Researcher: The target is a transposase IS200-like domain-containing protein from unclassified Okeania, possibly just one domain of it.

Target sequence: MPRLPRNLPSNCTFHITVRCNNKEFNLAKRATRELLLEVIAKAKKKFEFKLYGLCIMRNHIHYLLAPENPEELPKLMHWLNWYSAMVLNQFLNRTGHFWEQRYFSQAISNNDSDRILKTLRYIHANPKAAGLRLGFTYAFSNYGSYAQLTDDGLTE

Starting minibinder: DEIEKIFRLALKFLRENGLSDDEDNVKIIETDDGGVVVVLNNVKLSKEQRKKLLELAKENLPGKVKIVYLD

A model of the two together, with the target as the first chain:
């Protein structure tokens, strides 16, 4: 399980990429993506975080999210990956690790609104993102005109 | 339709077993192969209840049925 540096900025957003184990396309079925959305909804009830962007690909996921306390990111990601692996393995009749053991994480200062928006655009512009995409609610009001807001019940 | 039928069947099962009366505890996902996934959220079924519900669902639908528990 990856660990973050202790002295993270208190006001940051994370770009996270989680990949299926063995480069397998275990998220190719629509039902796996919809199940993953249900797991994320359950995570929103257990942890305090804002989800700004989400892109579910056939073999990996991009998150753009901000825990209330950045130090809680490891607990959030541990639970999310553990629980989703359990659910998705059950659905797919799989055993073993569903996700790669380490995930990618990059902290972005919330004061760097341009980088946050560029990251969100990068996530949504991926040509392999023909899968499920969710919009976001812009948490910093002065940039809300860049995005078409949709109510998906998950993103901000 | 079949989705409404399985939704009502799952909810009736939960109600009859004293497990839930909340429609938000049941969601139906259609699969690309014409089957369904029944998602049961925030309800705890025993192993016997899980087996009985799966058998009931299979008896009432011609296609593939899977049940996923988010408890």
């Amino acid at each position: 399980m990856p660990r973050l540096p202790r002295n993270l900025p208190s006001n940051c957003t994370f770009h996270i990429t989680v990949r299926c184990n063995n480069k397998e396309f275990n998220l190719a079925k629509r039902a796996t993506r919809e199940l993953l959305l249900e797991v994320i909804a359950k995570a929103k009830k257990k942890f305090e975080f804002k989800l700004y962007g989400l892109c579910i690909m056939r073999n990996h996921i991009h998150y753009l999210l901000a825990p209330e306390n950045p130090e809680e990111l490891p607990k959030l990601m541990h639970w999310l990956n553990w629980y989703s692996a359990m659910v998705l393995n059950q659905f797919l009749n799989r055993t073993g690790h569903f996700w790669e053991q380490r995930y990618f994480s990059q902290a972005i200062s919330n004061n760097d609104s341009d980088r946050i928006l560029k990251t969100l655009r990068y996530i949504h512009a991926n040509p392999k993102a023909a899968g499920l995409r969710l919009g976001f609610t812009y948490a910093f009001s002065n940039y809300g005109s860049y995005a078409q807001l949709t109510d998906d019940g998950l993103t901000e | 339709d079949e989705i409404e039928k399985i939704f009502r069947l799952a909810l009736k099962f939960l109600r009859e077993n004293g497990l839930s009366d909340d429609e938000d505890n049941v969601k139906i996902i259609e699969t690309d192969d014409g089957g369904v996934v029944v998602v049961l959220n925030n309800v705890k079924l025993s192993k016997e209840q899980r087996k009985k519900l799966l058998e009931l669902a299979k008896e009432n639908l011609p296609g593939k049925v899977k049940i996923v528990y988010l408890d």

Modeller: All structures and binding effects here are predictions, not measurements.

Researcher: What do the binder substitutions Ile29Val and Tyr69Leu do?

Modeller: The design is predicted to bind more weakly than the starting sequence, which stays the parent. Ile29, on the binder's first strand, rests against Ala31, Glu34 and Leu35 of a target helix. Valine, one carbon shorter, loses Leu35, and a new salt bridge from binder Lys27 to target Glu34 apparently fails to compensate. Third-strand position 69 only grazes target Tyr83 either way.

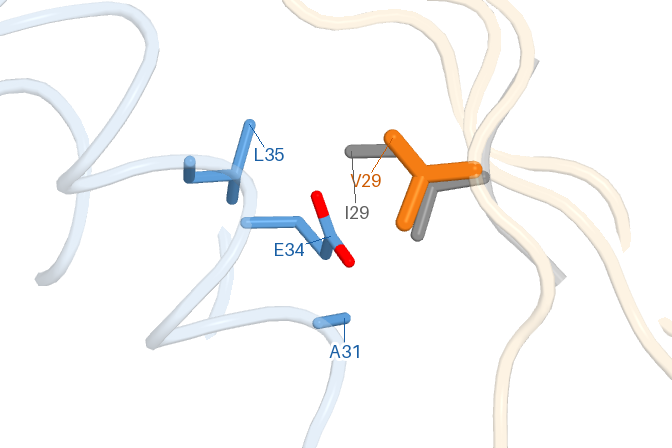
Ile29Val beside target Ala31, Glu34 and Leu35, with the old side chain gray, the new one orange and target residues blue. These views use one predicted model apiece and draw its polar contacts as dashes; the text counts only contacts that most of the models share.

Researcher: What about Lys27Glu with Asn41Leu?

Modeller: Predicted binding is much weaker, with no reliable placement on the target. In the parent sequence, first-strand Lys27 forms a salt bridge with target Glu38, and second-strand Asn41 hydrogen-bonds to target Lys42. Glutamate would bring like charges together, and leucine's side chain cannot hydrogen-bond, so either could be responsible.

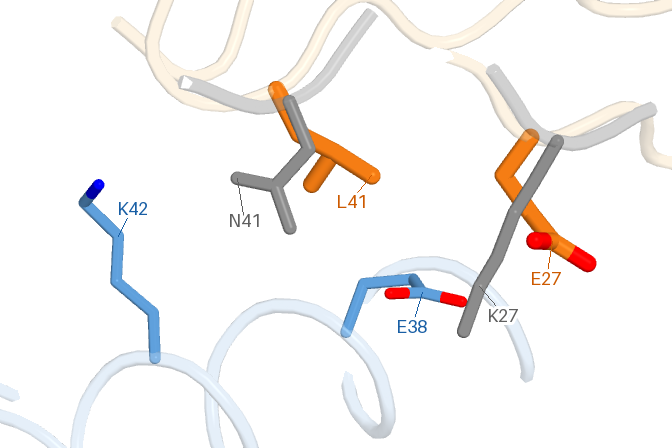
Lys27Glu and Asn41Leu with target Glu38 and Lys42.

Researcher: And Ile67Ala plus Leu70Met, both on the third strand?

Modeller: This design is predicted to bind far more weakly, and its position is uncertain. Binder Leu70 normally lies against target Glu38 and Val87, its backbone hydrogen-bonded to target Lys42. Binder Ile67 hardly reaches target Gln90, though shrinking it might loosen the binder's own fold. The two effects cannot be separated here.

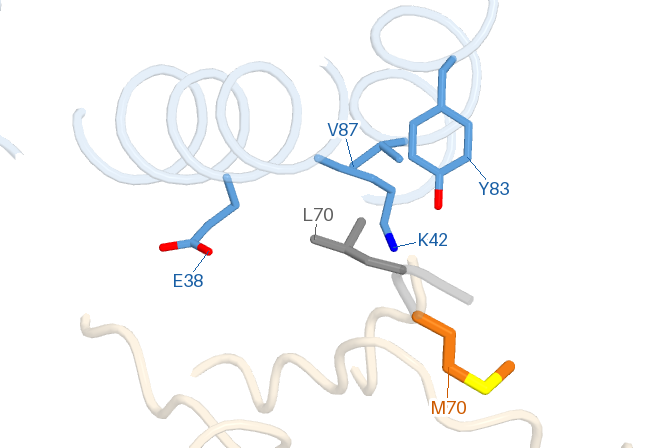
Leu70Met overlaid on the parent's pose, near target Glu38, Lys42, Tyr83 and Val87.

Researcher: How do the loop substitutions Asp32Arg and Asn42Glu fare?

Modeller: They are predicted to weaken binding. Binder Asp32 only brushes target Arg30, whereas arginine forms a salt bridge with target Glu156. Binder Glu42 turns a hydrogen bond with target Lys42 into another salt bridge, and binder Tyr69 gains a backbone hydrogen bond to target Gln90. However, binder Leu70 comes away from target Glu38, so the added charge pairs may cost packing.

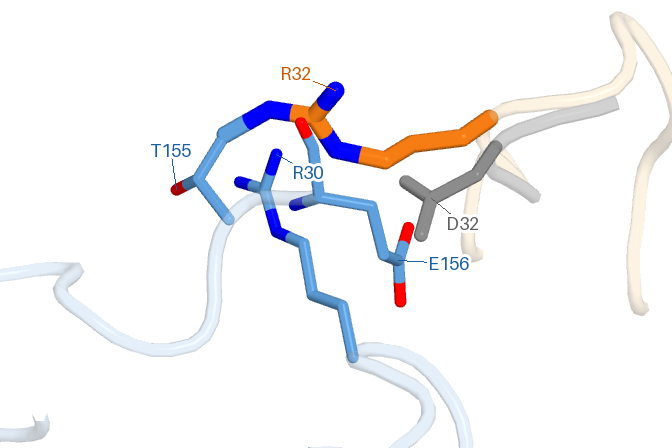
Asp32Arg with target Arg30, Thr155 and Glu156.

Researcher: What happens when Ile29Val is paired with Asp32Met?

Modeller: The pair is predicted to bind much more weakly, without a dependable pose. Valine may again fall short of target Leu35, while methionine removes a negative charge near target Arg30.

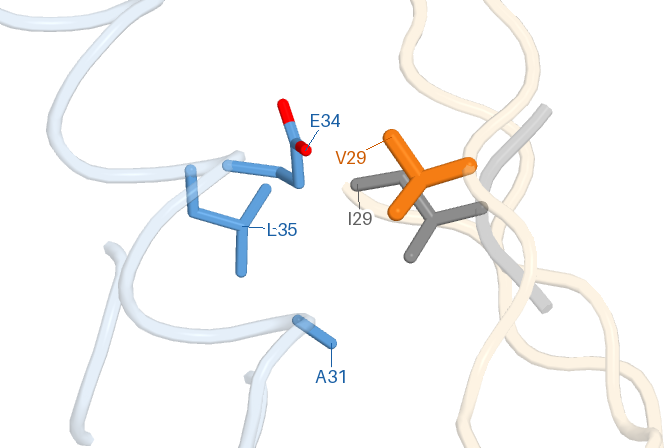
Ile29Val near target Ala31, Glu34 and Leu35.

Researcher: What about Lys66Met and Leu70Tyr?

Modeller: Binding is predicted to be far weaker, and no arrangement is convincing. Lys66, on the binder's third strand, leans on target Phe91 and hydrogen-bonds to its backbone. Methionine keeps a long chain but lacks the amine for that bond. Tyrosine may also be awkward in leucine's place beside target Val87.

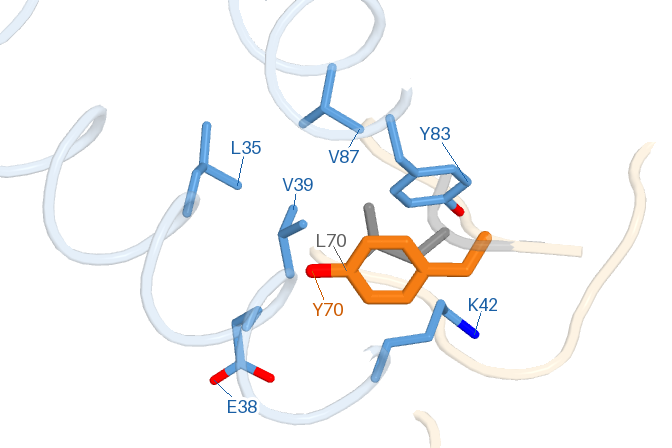
Leu70Tyr superimposed on the parent's pose, among target Leu35, Glu38, Val39, Lys42, Tyr83 and Val87.

Researcher: And Val37Phe with Asp71Arg?

Modeller: That design is predicted to bind more weakly. Second-strand Val37 touches target Phe91, and phenylalanine also reaches target Ala31. At the binder's C-terminus, arginine keeps the backbone hydrogen bond to target Tyr83. Binder Leu70 loses its backbone bond to target Lys42, which may outweigh the extra packing.

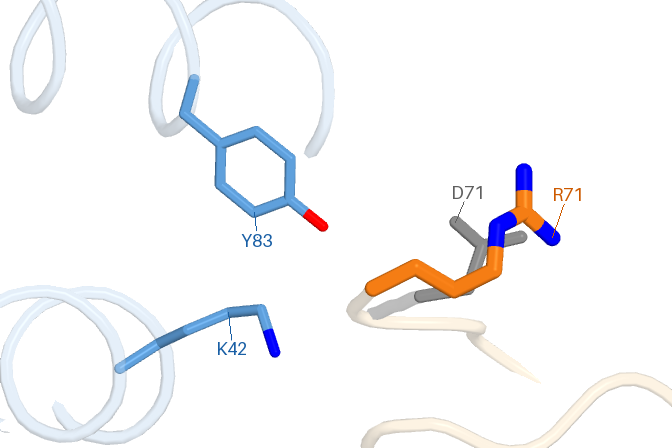
Asp71Arg with target Lys42 and Tyr83.

Researcher: What comes of Ile29Phe and Val37Tyr?

Modeller: Much weaker binding is predicted, with the docking unresolved. These binder positions sit on neighbouring strands, facing target Leu35 and Phe91 respectively. Two rings replacing compact branched side chains could crowd that patch.

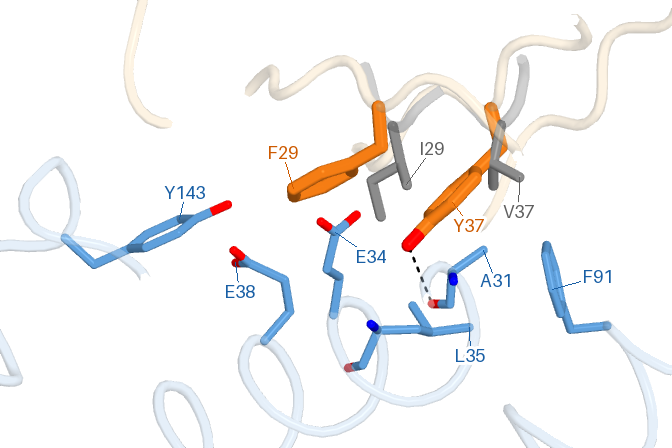
Val37Tyr and Ile29Phe with target Ala31, Glu34, Leu35, Glu38, Phe91 and Tyr143.

Researcher: How about Asp32Trp and Val68Phe?

Modeller: This one is predicted to bind far more weakly and has no trustworthy pose. Third-strand Val68 sits against target Leu35, where phenylalanine may not fit. Tryptophan also adds bulk and removes the acid near target Arg30.

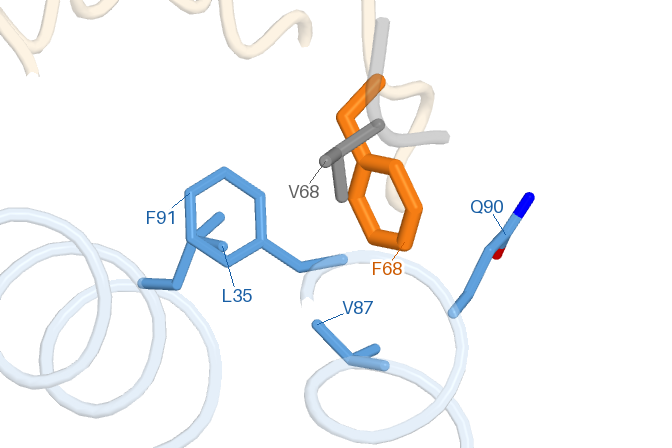
Val68Phe among target Leu35, Val87, Gln90 and Phe91.

Researcher: What do Ile29Ala and Lys66Met do together?

Modeller: They are predicted to make binding much weaker, leaving the binder's placement in doubt. Alanine gives up most of the side chain that covers target Ala31, Glu34 and Leu35, and methionine cannot supply lysine's hydrogen bond to target Phe91.

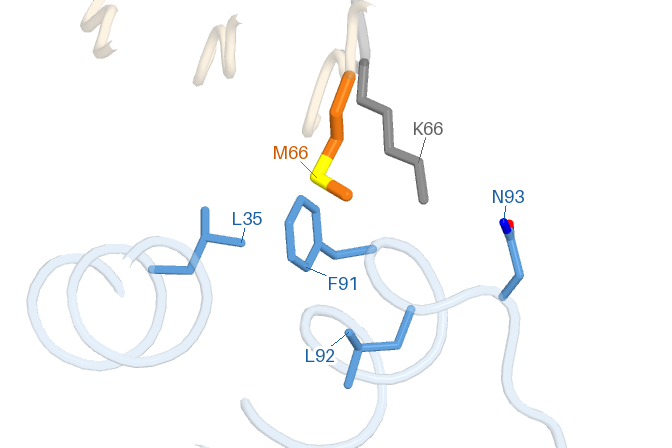
Lys66Met laid over the parent's pose, near target Leu35, Phe91, Leu92 and Asn93.

Researcher: And Ile29Phe with Asn41Val?

Modeller: The design is predicted to bind more weakly. Despite its size, binder Phe29 keeps only target Glu34, losing Ala31 and Leu35, which suggests shape matters here. Binder Val41 drops the hydrogen bond to target Lys42 and just skims target Glu38. The salt bridge from binder Lys27 to that glutamate disappears too.

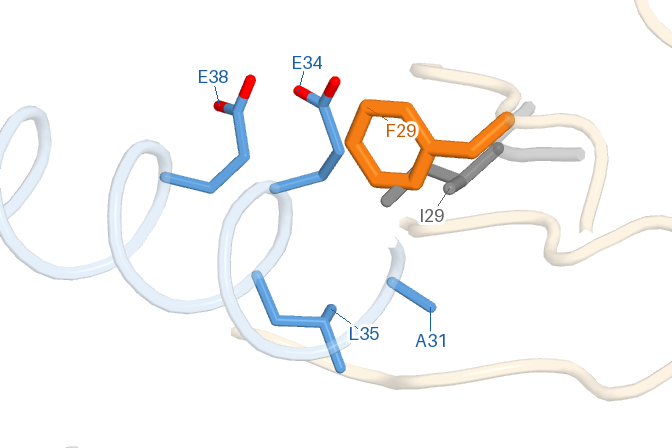
Ile29Phe with target Ala31, Glu34, Leu35 and Glu38.

Researcher: What about Val39Tyr and Lys66Trp?

Modeller: Predicted binding is far weaker, and the complex is poorly defined. Second-strand Val39 only just meets target Leu35, but that need not mean there is room for tyrosine. Tryptophan replaces the flexible lysine at target Phe91 with a rigid ring system, probably sacrificing its hydrogen bond.

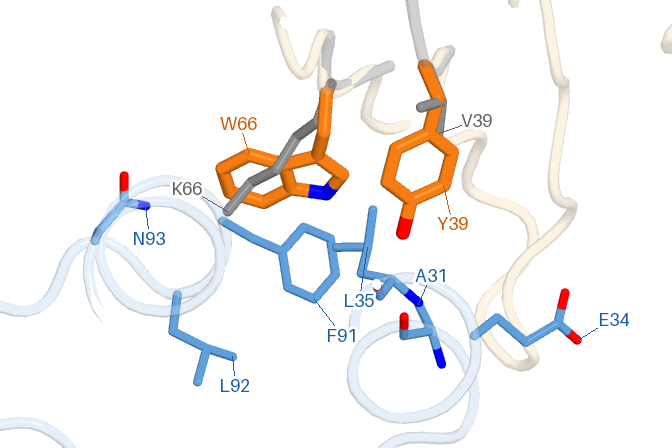
Lys66Trp and Val39Tyr overlaid on the parent's pose, with target Ala31, Glu34, Leu35, Phe91, Leu92 and Asn93.

Researcher: How does Asp32Thr with Leu70Phe compare?

Modeller: It is predicted to bind more weakly than the parent sequence. Binder Phe70 spreads across target Leu35, Glu38, Val39, Tyr83 and Val87, but loses the backbone bond to target Lys42. Binder Val68 gains target Val87, and binder Tyr69 bonds to target Gln90. Threonine merely grazes target Arg30, Leu154 and Glu156. Broader contact may not repay the lost bond or charge.

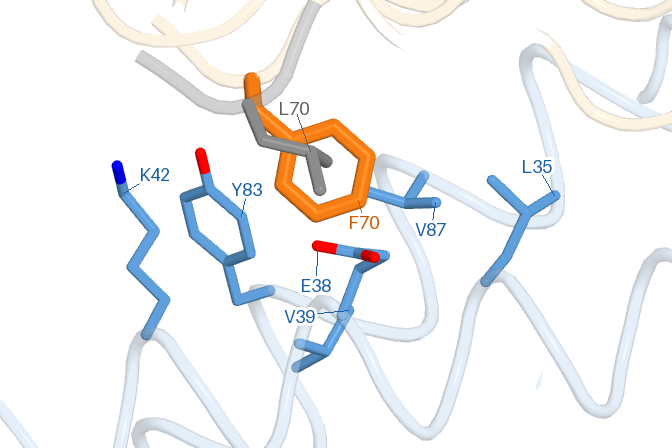
Leu70Phe among target Leu35, Glu38, Val39, Lys42, Tyr83 and Val87.

Researcher: And Asn42Asp with Asp71Phe?

Modeller: Predicted binding is about the same, so the parent sequence stays. Binder Asp42 forms a salt bridge with target Lys42, and binder Phe71 keeps the backbone bond to target Tyr83. Binder Tyr69 gains a backbone bond to target Gln90, while binder Leu70 loses its own to target Lys42. The gains and the loss may cancel.

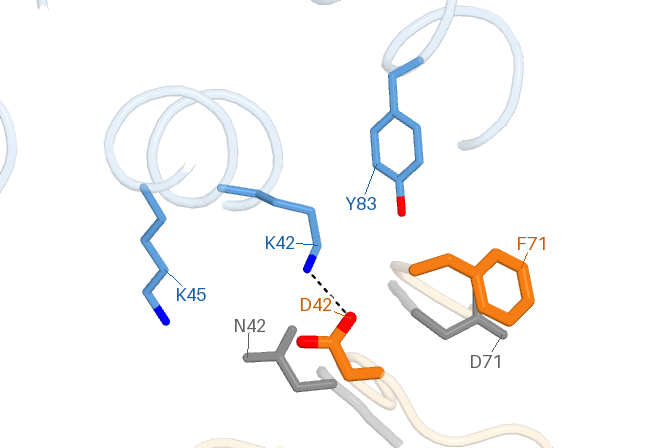
Asp71Phe and Asn42Asp with target Lys42, Lys45 and Tyr83.

Researcher: What do Asn41Tyr and Leu70Gln do?

Modeller: The design is predicted to bind much more weakly, with no credible docking. Tyrosine probably cannot reproduce asparagine's hydrogen bond to target Lys42, and glutamine puts a polar amide against nonpolar target Val87.

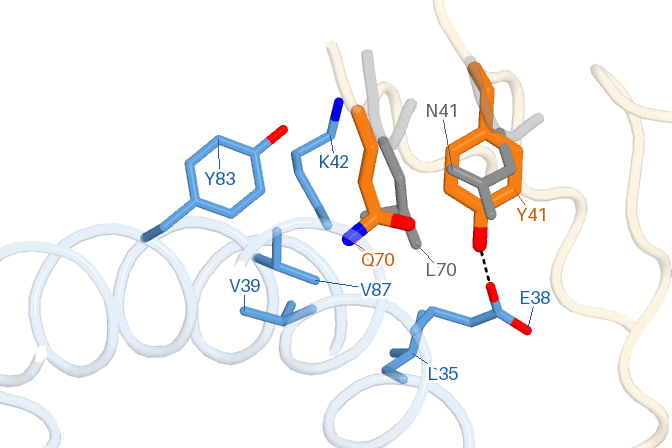
Leu70Gln and Asn41Tyr with target Leu35, Glu38, Val39, Lys42, Tyr83 and Val87.

Researcher: What about Lys12Ser with Asn42Asp?

Modeller: This design is predicted to bind more tightly and becomes the parent sequence. Binder Asp42 again converts the hydrogen bond with target Lys42 into a salt bridge, this time with no contacts lost elsewhere. Position 12, in the binder's first helix, has no lasting target contact before or after. The charge pair is a plausible cause, though serine may contribute indirectly.

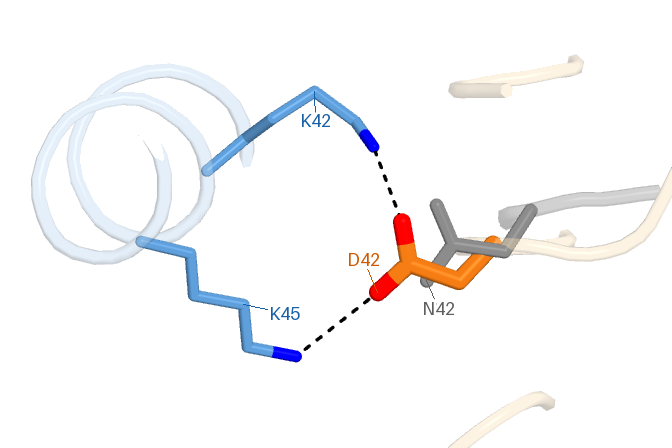
Asn42Asp with target Lys42 and Lys45.

Researcher: And Leu19Phe with Leu70Met on that parent?

Modeller: Binding is predicted to be tighter still, and both substitutions are carried forward. Binder Met70 keeps target Glu38 and Val87, adds packing with target Val39, Lys42 and Tyr83, and switches its backbone bond from Lys42 to Tyr83. Binder Val68 now meets target Gln90 and Phe91, and binder Tyr69 forms a backbone bond to Gln90. Flexible, nonpolar methionine may help the strand settle between the target helices. Loop position 19 makes no steady target contact, but could act through the fold. The earlier loss with Leu70Met may therefore reflect Ile67Ala or the different parent.

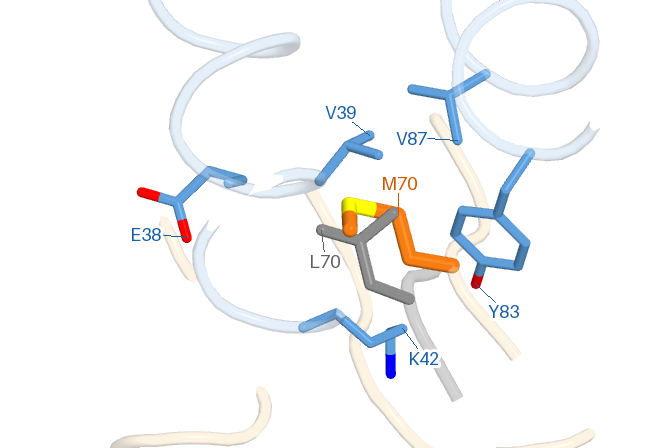
Leu70Met among target Glu38, Val39, Lys42, Tyr83 and Val87.

Researcher: What about Glu16Asp and Asp71Pro?

Modeller: Predicted binding is essentially unchanged, and neither is kept. Position 16, in the binder's helix, stays off the interface. Proline preserves the bond to target Tyr83, as arginine and phenylalanine did, consistent with a contact made through the backbone.

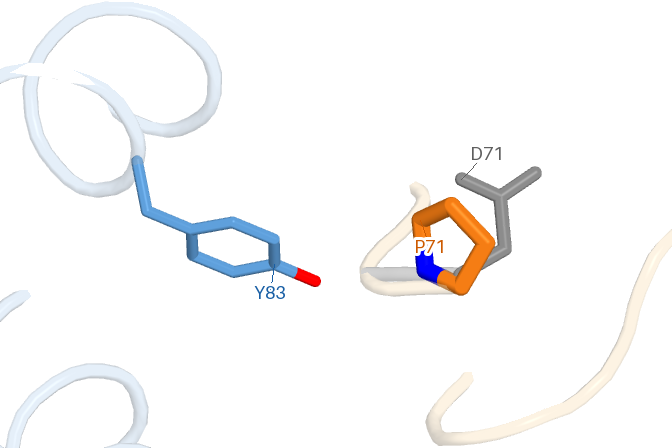
Asp71Pro beside target Tyr83.

Researcher: Which design is best overall?

Modeller: The one carrying Lys12Ser, Leu19Phe, Asn42Asp and Leu70Met. It is predicted to bind much more tightly than the starting sequence, with a confidently modelled interface.

Final sequence: DEIEKIFRLALSFLRENGFSDDEDNVKIIETDDGGVVVVLNDVKLSKEQRKKLLELAKENLPGKVKIVYMD

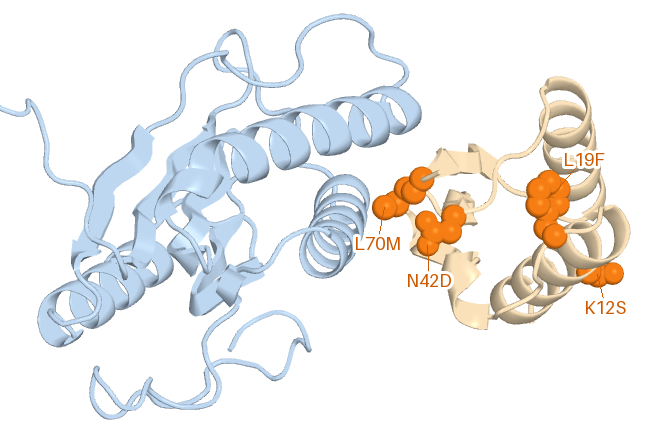
The final complex, with the target pale blue, the binder pale orange and side chains that differ from the start as orange spheres.

Researcher: So what does this target want from a binder?

Modeller: The predictions favor a sheet laid across two target helices, with a close-fitting nonpolar centre. That means binder Ile29 against target Ala31, Glu34 and Leu35, compact binder Val37 and Val68 against target Phe91, and flexible binder Met70 reaching target Val39, Tyr83 and Val87.

Around that centre, they favor complementary charges: binder Lys27 with target Glu38, binder Asp42 with target Lys42, and binder Asp32 with target Arg30, a salt bridge in the final model. Binder Asn41 and Lys66 supply hydrogen bonds to target Lys42 and the Phe91 backbone. Binder positions 69 to 71 bond through their backbone to target Gln90 and Tyr83, and the side chain at 71 seems comparatively free.

The predictions disfavor shrinking binder Ile29, placing aromatic rings at binder positions 29, 37, 39, 68 or 70, putting glutamine at 70, and replacing Lys27, Asp32, Asn41 or Lys66. Because the substitutions come in pairs, these individual preferences remain inferences.